Mutations in a nanobody against a PAS domain S-box protein

The target is a PAS domain S-box protein from Verrucomicrobiota.

Target sequence: MLTVNTSNLASHITTNRGHILFMILDEVRDFIFVKDNRCRFIYNNRAHLEHLACSQEDILGRTDFDIFPKALADSFYFDEKRLLDTRVPIIKVQESVNSRGEMFFTTALKQLVCSPRGEILGFFGIIRRLLANDRSGLEKTHRDILEALRRDPGTTPQQLRAFETSLPMLLSRTTDGDATRVPVASSGSTPPLATASPETLEKP

Starting nanobody, the first reference: QVQLVESGGGLVQPGGRLRLSCAASGFKTTPGLEQWYRQSPGTERELVAAINSISGRTDYGDSVKGRFTISRDNAKTTVYLEMNSLKPEDTATYYCSARKIFTNYWGRGTQVTVSS

Co-folded model of the target and the binder:
């Protein structure tokens, strides 16, 4: 839980946007964002904006339903609603999609931002793209993080179980015949993303 | 209405140079990702170059690295592709693309022909 001495998180961020710490956040490669308690974006670092291929002006006040495919937005909202309702931080492996439509995996950390009196002002997210290009690399990264969580006395049993199961659940989707899966590493060079045919150069 | 209009294509000899331009209009805010693609008859469209307007980062297809340079106007209305050391394999229709979040916009393309 992050405690901030303010009654308005969005105004606090705007007032302090020139502070060197926000400039440092723009040099961080992880995707960093802050949302209000209605899951609307109020801050995104440069890496996150670059990933989404948008300006801060384009995304402020929007939700995940405005910017991601519905299935991903539903998944993110389910987690964020649970965070807001239970106050339990999110630590998991999750799927995402880049602006070219390519699927990839991330680790996600989401944590509340509260007033000193414990009012929920919003939450922040730190999202790290997993660079593993095959199943074994993904499994190794998951084990390393799981081991670190086990050593952290701040990790709750609920958080540990949620993280522990997050990757196996995603990987089991491919064995169930559901379409969601990690790309095959041996042919995992990025084939050209299937684009609209030249004759249909249409907008979404 | 958003429009992307390519120009600067044409016929050039091997080893020659061309500069392609993509003029964008109708955007209320600058697209975060601007790209050049190319397509030869009977092939799939391939990424040639990309520039991210947020970070200024550029990226290039392997076959054009070191020969092509993507850039944009500081006024944020035009994207360029400088094409040097052209080869017959570079013959294609070149398309400009702009992406804003998950929305893609495409130009109609400009032909580049490198005579063998």
């Amino acid at each position: 839980m992050l405690t901030v001495n303010t009654s308005n998180l969005a105004s606090h961020i705007t007032t302090n946007r020139g502070h060197i710490l926000f400039m440092i956040l723009d040099e961080v490669r992880d995707f960093i964002f802050v949302k209000d308690n209605r899951c609307r974006f109020i801050y995104n670092n440069r890496a996150h904006l670059e990933h989404l291929a948008c300006s801060q002006e384009d995304i402020l006040g929007r939700t995940d339903f405005d910017i991601f495919p519905k299935a991903l937005a539903d998944s993110f909202y389910f987690d964020e609603k649970r965070l807001l309702d239970t106050r339990v931080p999110i630590i998991k492996v999750q799927e995402s999609v880049n602006s070219r439509g390519e699927m990839f995996f991330t680790t996600a950390l989401k944590q509340l931002v509260c007033s000193p009196r414990g009012e929920i002002l919003g939450f922040f997210g730190i999202i790290r793209r997993l660079l593993a290009n095959d199943r074994s690399g993904l499994e190794k990264t998951h084990r390393d993080i799981l081991e670190a969580l086990r050593r952290d006395p701040g990790t709750t049993p609920q958080q540990l179980r949620a993280f522990e199961t997050s990757l196996p659940m995603l990987l089991s989707r491919t064995t169930d015949g559901d379409a969601t899966r990690v790309p095959v590493a041996s042919s995992g060079s990025t084939p050209p993303l299937a684009t609209a045919s030249p004759e249909t150069l249409e907008k979404p | 209405q958003v429009q992307l209009v390519e120009s600067g294509g044409g016929l050039v000899q091997p080893g020659g140079r061309l500069r392609l331009s993509c003029a964008a209009s109708g955007f209320k805010t600058t697209p975060g990702l601007e790209q050049w693609y190319r397509q030869s008859p009977g092939t799939e469209r391939e990424l040639v170059a990309a520039i991210n307007s947020i970070s200024g980062r550029t990226d290039y297809g392997d076959s054009v690295k070191g020969r092509f340079t993507i850039s944009r106007d500081n006024a944020k209305t035009t994207v360029y592709l400088e094409m040097n050391s052209l080869k017959p394999e570079d013959t294609a229709t070149y398309y400009c693309s702009a992406r804003k979040i998950f929305t893609n916009y495409w130009g109609r393309g400009t032909q580049v022909t490198v005579s063998s």

The structures and effects described here are computed by a structure prediction model, not measured, and real binding may differ.

Design 1. Incorporating phenylalanine 102 to isoleucine is predicted not to alter affinity. Residues are counted sequentially along each chain, which places Phe102 in CDR3. In the reference its ring packs against Ile67, Phe68, Pro69 and Val97 of the target, a largely hydrophobic patch. The isoleucine has no reliably placed contacts in the model. It is smaller and not aromatic but still greasy, which may be why the exchange costs nothing. The reference keeps Phe102.

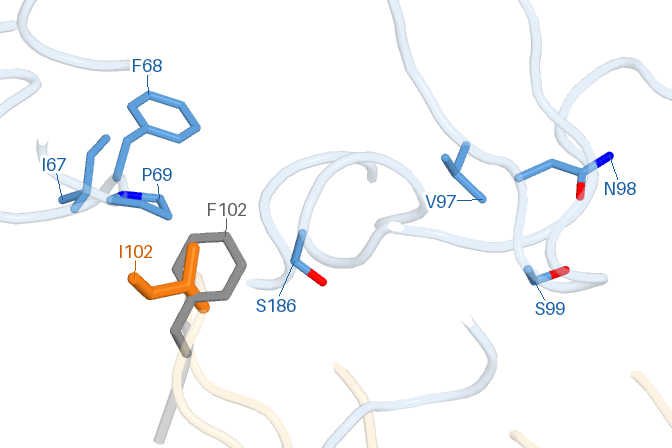
Close-up of phenylalanine 102 to isoleucine, with the old side chain in gray, the new one in orange, and target residues including Ile67, Phe68, Pro69 and Val97 in blue. Each close-up shows one of several predicted models, with close polar atoms joined by dashes; the text follows the consensus of the predictions, so the two can differ.

Design 2. In simulations of the complex with the target, the tyrosine 105 to phenylalanine variant is predicted to bind as favorably as the reference. Tyr105 lies near the end of CDR3 and makes no steady contact with the target. The mutation removes only its hydroxyl group, and the position of the new ring is uncertain. With no target contact depending on that hydroxyl, its loss would be expected to matter little. Tyr105 stays in the reference.

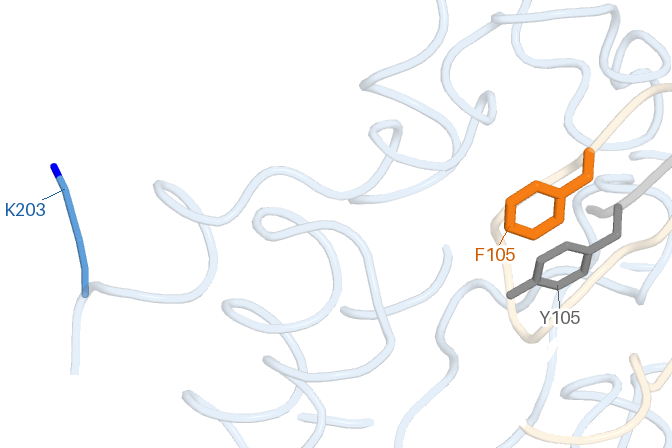
Close-up of tyrosine 105 to phenylalanine, with target residue Lys203.

Design 3. Lysine 100 to serine vs. the reference (predicted binding): advantage to the reference. Lys100, in CDR3, forms a salt bridge with the target's Asp58. Serine is short and uncharged, so it cannot replace that ionic contact, and the model gives no dependable placement for it. Loss of the charge pairing is a likely reason for the weaker prediction. The reference retains Lys100.

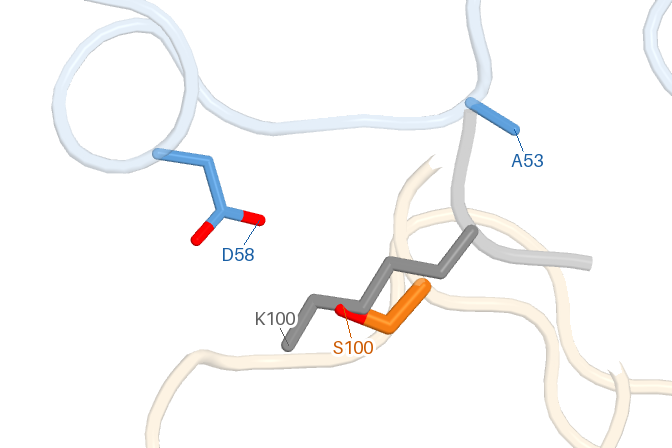
Close-up of lysine 100 to serine, with target residues Ala53 and Asp58.

Design 4. Threonine 29 to leucine appears to impair predicted binding to the target. Thr29 is in CDR1, where it packs against the target's Glu57 and hydrogen-bonds to Asp58. Leucine brings more hydrophobic bulk but has no hydroxyl, so its side chain cannot make that hydrogen bond. Beside two acidic residues, a purely greasy side chain is probably a poor substitute for a polar one. The leucine's own contacts remain unresolved, and the reference is unchanged.

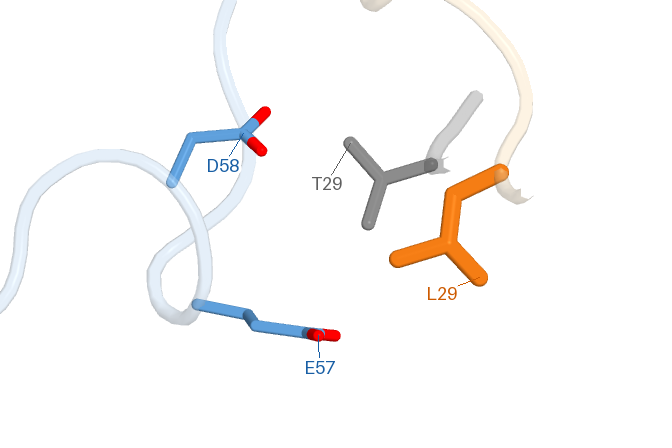
Close-up of threonine 29 to leucine, laid onto the earlier design's pose, with target residues Glu57 and Asp58.

Design 5. Entry note: the isoleucine 101 to leucine variant of this binder is predicted to bind the target more tightly than the reference. Residue 101 is in CDR3. The original isoleucine makes a backbone-to-backbone hydrogen bond with the target's Ala53 and packs on Cys54 and Ile67. With leucine, the backbone bonds reach both Leu52 and Ala53, and the side chain still packs on Cys54, though no longer on Ile67. The pose of the binder also shifts. Leucine has the same size and greasy character as isoleucine but a different shape, which may let the loop settle differently. Leu101 is carried forward in the new reference.

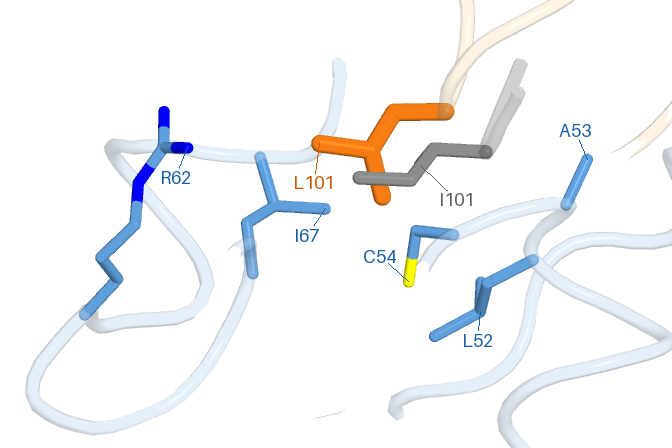
Close-up of isoleucine 101 to leucine, with target residues Leu52, Ala53, Cys54, Arg62 and Ile67.

Design 6. Incorporating asparagine 104 to aspartic acid is predicted to reduce affinity. Asn104 sits in CDR3 without a steady contact to the target. The mutation keeps the side chain about the same size but gives it a negative charge, and the aspartate cannot be placed with confidence. The contacts therefore do not explain the loss; the added charge is the obvious chemical difference. Asn104 remains, alongside Leu101.

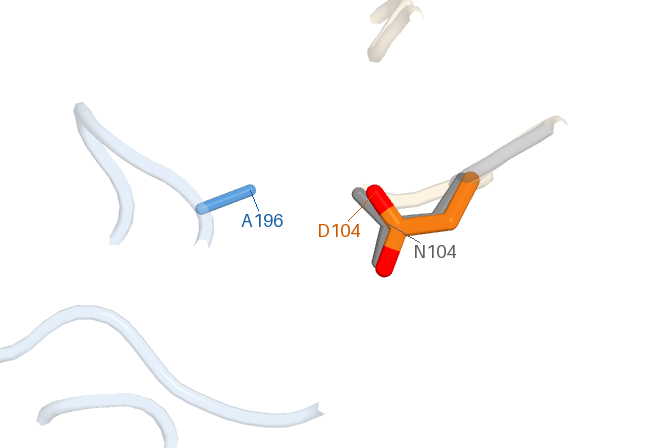
Close-up of asparagine 104 to aspartic acid, laid onto the earlier design's pose, with target residue Ala196.

Design 7. In simulations of the complex with the target, the leucine 101 to glutamine variant is predicted to bind less favorably than the reference. This mutation revisits the CDR3 position changed in design 5. Leu101 packs on the target's Cys54, while its backbone hydrogen-bonds to Leu52 and Ala53. Glutamine is polar, and its contacts are not clearly defined. Placing a polar group where a hydrophobic one packs is a plausible cause of the weaker prediction. Leu101 stays.

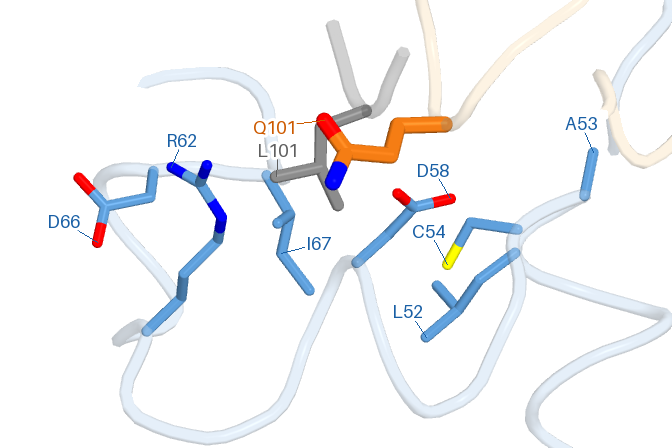
Close-up of leucine 101 to glutamine, with target residues including Leu52, Ala53, Cys54, Arg62 and Ile67.

Design 8. Serine 55 to lysine vs. the reference (predicted binding): large advantage to the reference. Ser55, in CDR2, both hydrogen-bonds to and packs on the target's Glu50. Lysine carries a positive charge that could in principle attract this glutamate, but the model shows no trustworthy contact for it. Its side chain is much longer than serine's, so it may be too large for the space that the small residue occupies. The reference keeps Ser55.

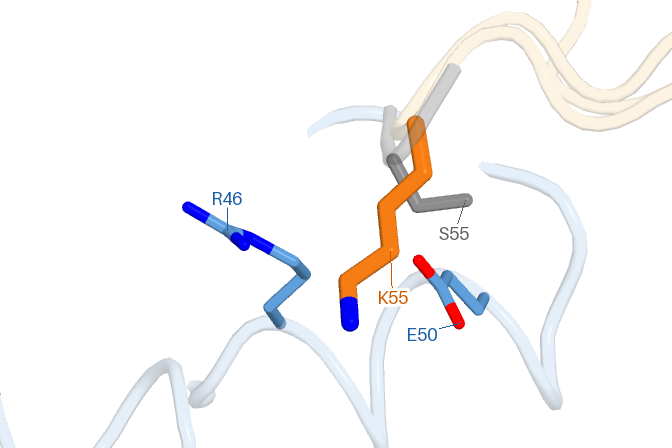
Close-up of serine 55 to lysine, with target residues Arg46 and Glu50.

Design 9. Leucine 33 to phenylalanine appears to impair predicted binding to the target severely. Leu33 is in CDR1 and only grazes the target's Ala53. The mutation replaces a branched aliphatic side chain with a larger aromatic ring, whose position is not settled in the model. So slight a contact cannot account for so large a loss. The ring's extra size may disturb its surroundings, but the contacts do not show this. Leu33 is retained.

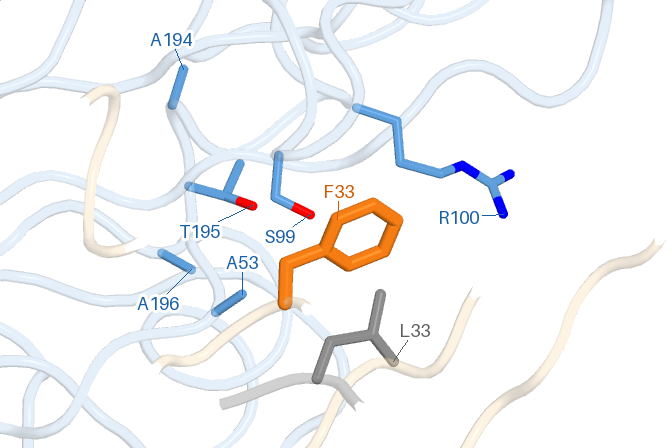
Close-up of leucine 33 to phenylalanine, with target residues including Ala53, Ser99, Arg100 and Ala196.

Design 10. Entry note: the phenylalanine 102 to isoleucine variant of this binder is predicted to bind the target much more tightly than the reference. This is the mutation of design 1, now made beside Leu101 instead of Ile101. Phe102 packs on the target's Ile67 and Phe68. Ile102 packs on Asp66, Ile67, Phe68 and Pro69, and its backbone hydrogen-bonds to that of Asp66. The binder shifts as well: in CDR2, Asn52 and Ile54 gain packing on Ala53, while in CDR1, Thr29 loses its packing on Glu57 and Gly32 its backbone bond to Ala53. The smaller aliphatic side chain probably suits this hydrophobic patch better in the shifted pose. The new reference carries both Leu101 and Ile102.

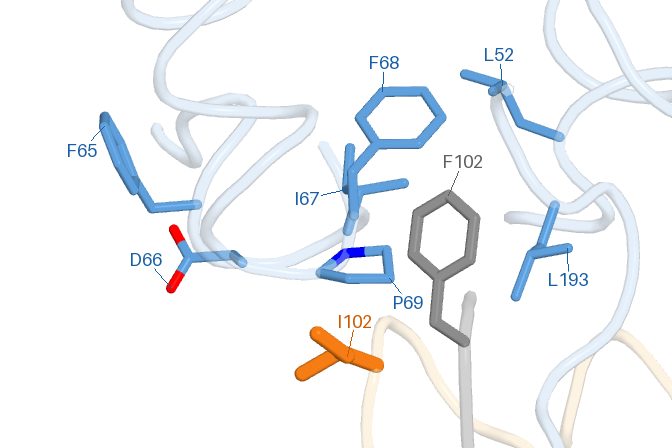
Close-up of phenylalanine 102 to isoleucine, with target residues including Leu52, Asp66, Ile67, Phe68 and Pro69.

Design 11. Incorporating asparagine 104 to aspartic acid is predicted to reduce affinity. The mutation of design 6 is repeated here in the new reference, where Asn104 lightly touches the target's Ser197 and Leu201. Aspartate makes no steady contact. The pose moves, and two contacts disappear elsewhere: Tyr37, in the framework, no longer packs on Pro198, and Ile102 no longer packs on Ile67. A negative charge again seems unwelcome at this position, perhaps because it disturbs the pose. Asn104 stays.

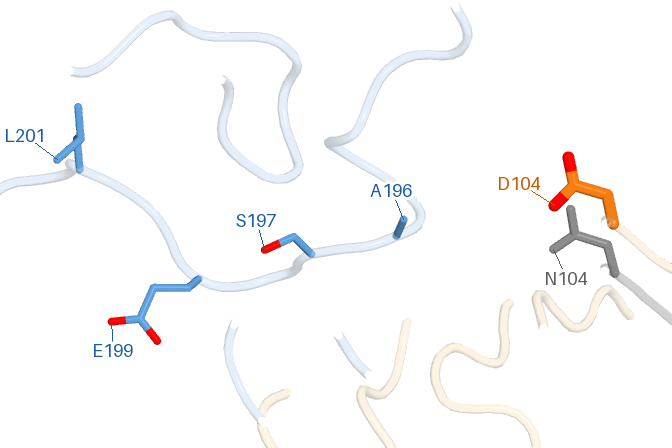
Close-up of asparagine 104 to aspartic acid, with target residues Ala196, Ser197, Glu199 and Leu201.

Design 12. In simulations of the complex with the target, the serine 53 to leucine variant is predicted to bind far less favorably than the reference. Residue 53 is in CDR2 and has no steady target contact with either side chain. The differences lie elsewhere, in a shifted pose. Tyr37 loses its packing on Pro198, Asn52 on Ala53, and Asp59 on Arg100, while Lys100 regains a salt bridge with Asp58. That one ionic contact evidently does not offset the rest in the prediction. Replacing a small polar residue with a bulky greasy one may be what unsettles the pose. Ser53 is kept.

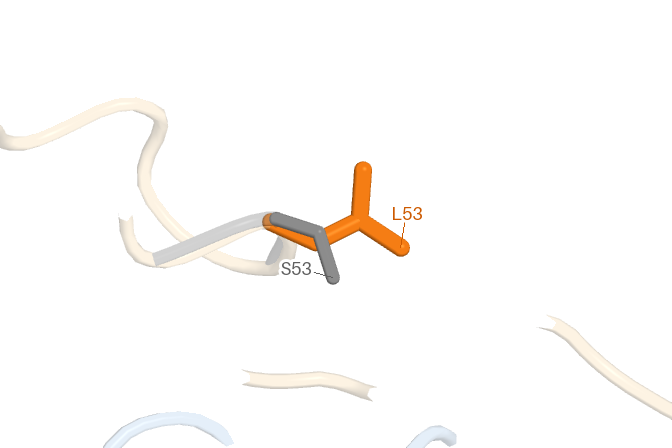
Close-up of serine 53 to leucine, with the old binder laid onto the new pose and no target residue close enough to be drawn.

Design 13. Threonine 103 to lysine vs. the reference (predicted binding): large advantage to the reference. Thr103, in CDR3, has no steady contact with the target, and neither does the lysine. The pose shifts, however. Lys100 gains a salt bridge with the target's Asp58 and Trp106 packs on Leu201, while Tyr37 loses Pro198 and Asn52 loses Ala53. With contacts both gained and lost, the size of the drop is not fully explained; the longer, charged side chain may simply be poorly accommodated. Thr103 remains.

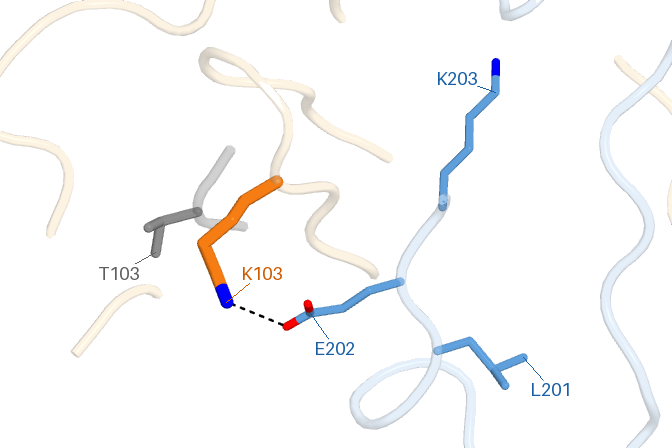
Close-up of threonine 103 to lysine, with target residues Leu201, Glu202 and Lys203.

Design 14. Threonine 29 to serine appears to have no effect on predicted binding to the target. In the reference, the CDR1 residue Thr29 hydrogen-bonds to the target's Asp58, and Ser29 makes the same bond despite a shift in the pose. Serine lacks threonine's methyl group but keeps the hydroxyl. Set beside the leucine of design 4, this suggests that the hydroxyl matters more here than the methyl. The reference keeps Thr29.

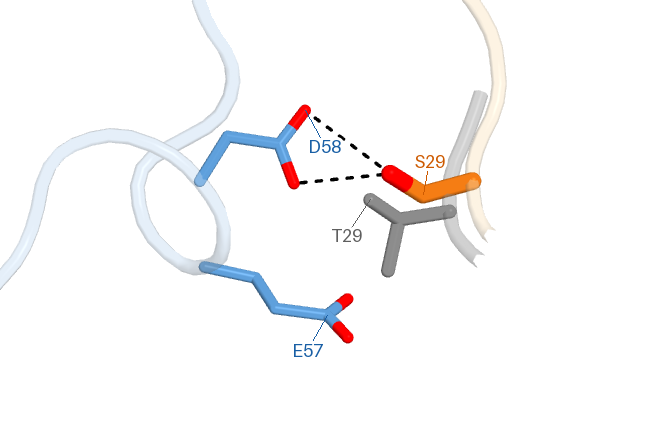
Close-up of threonine 29 to serine, with target residues Glu57 and Asp58.

Design 15. Entry note: the glycine 32 to serine variant of this binder is predicted to bind the target far less tightly than the reference. Gly32, in CDR1, lies close to the target's Ala53 but makes only marginal contact. Serine adds a small polar side chain where there was none, and its placement is unclear. The weak original contact does not explain the large loss, although there may be no room for even a small side chain. Gly32 stays.

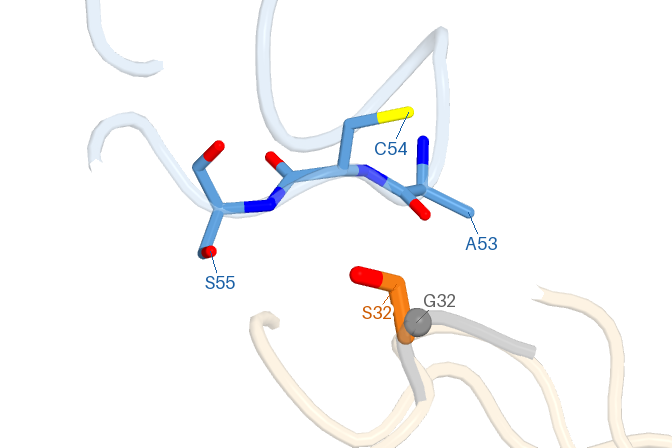
Close-up of glycine 32 to serine, laid onto the earlier design's pose, with target residues Ala53, Cys54 and Ser55.

Design 16. Incorporating asparagine 52 to proline is predicted to reduce affinity greatly. Asn52 is in CDR2, where its side chain hydrogen-bonds to the backbone of the target's Glu50 and packs on Ala53. Proline's side chain cannot form hydrogen bonds, and its ring also restricts the binder's backbone. Losing the polar contact is a likely part of the cost, though the proline's own contacts are not resolved. Asn52 is retained.

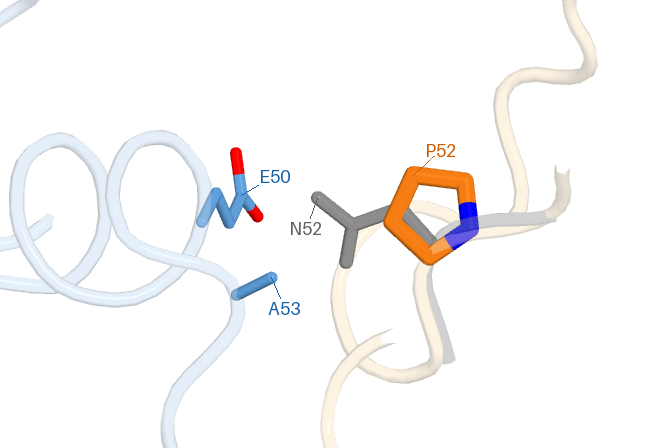
Close-up of asparagine 52 to proline, laid onto the earlier design's pose, with target residues Glu50 and Ala53.

Design 17. In simulations of the complex with the target, the serine 55 to threonine variant is predicted to bind far less favorably than the reference. Ser55, in CDR2, packs on the target's Glu50. Threonine keeps the hydroxyl and adds only a methyl group, yet no firm contact is predicted for it. As lysine also fares badly here, limited space is an explanation that fits both mutations. The reference keeps Ser55.

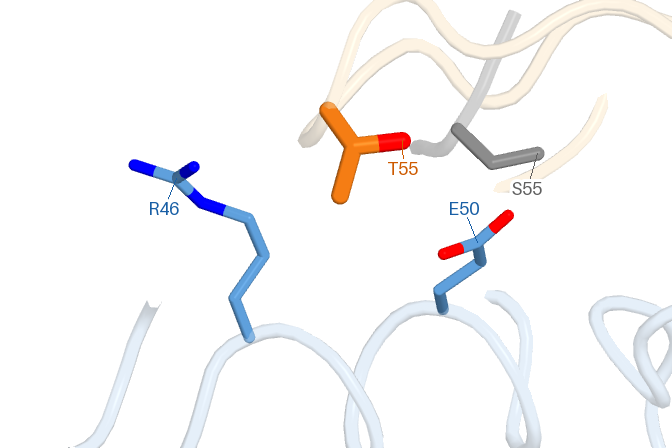
Close-up of serine 55 to threonine, with target residues Arg46 and Glu50.

The best design overall is the reference set by design 10, which differs from the starting nanobody by isoleucine 101 to leucine and phenylalanine 102 to isoleucine. Its predicted binding is far better than that of the start, and its modelled interface is held with moderate confidence.

Final nanobody sequence: QVQLVESGGGLVQPGGRLRLSCAASGFKTTPGLEQWYRQSPGTERELVAAINSISGRTDYGDSVKGRFTISRDNAKTTVYLEMNSLKPEDTATYYCSARKLITNYWGRGTQVTVSS

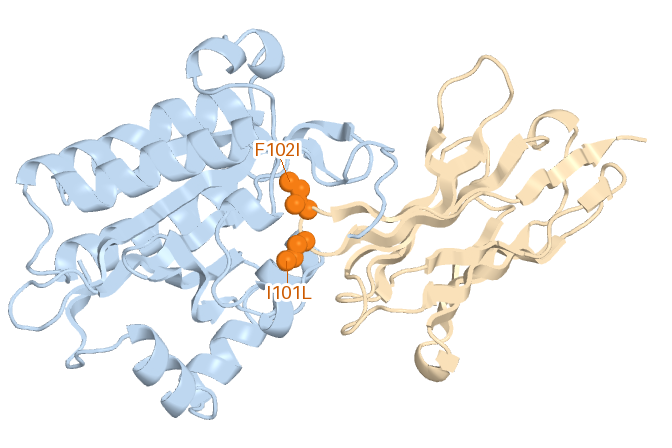
The whole final complex, with the target in pale blue, the binder in pale orange, and the side chains that differ from the start as orange spheres.

What this target wants from a binder

The predictions favor an aliphatic pair in CDR3. Leucine at 101 is preferred to isoleucine and to polar glutamine. Isoleucine at 102 suits the target's patch around Ile67, Phe68 and Pro69, but its large benefit appears only with Leu101 in place; beside Ile101 it merely equals phenylalanine.

In CDR2, Asn52 offers a polar side chain to the backbone of Glu50, and proline is a poor replacement. Position 55, facing Glu50, favors small serine over both threonine and lysine. Ile54 packs on target residues between Leu49 and Ser55, and Asp59 pairs with Arg100, but neither residue is tested by mutation. In CDR1, position 29 wants a hydroxyl near Asp58: threonine and serine do equally well, leucine worse.

Lys100 calls for more caution. Serine there weakens the prediction in the original setting, yet the final interface shows no salt bridge from this lysine to Asp58, and two poor variants regain one.

Positions with little or no direct contact still matter. The predictions speak against serine at Gly32, phenylalanine at Leu33, leucine at Ser53, lysine at Thr103 and, in two backgrounds, aspartate at Asn104. Tyr105 tolerates phenylalanine. The safest course they suggest is to keep the aliphatic CDR3 pair and the small or polar CDR2 contacts, and to avoid adding bulk or charge at their quiet neighbors.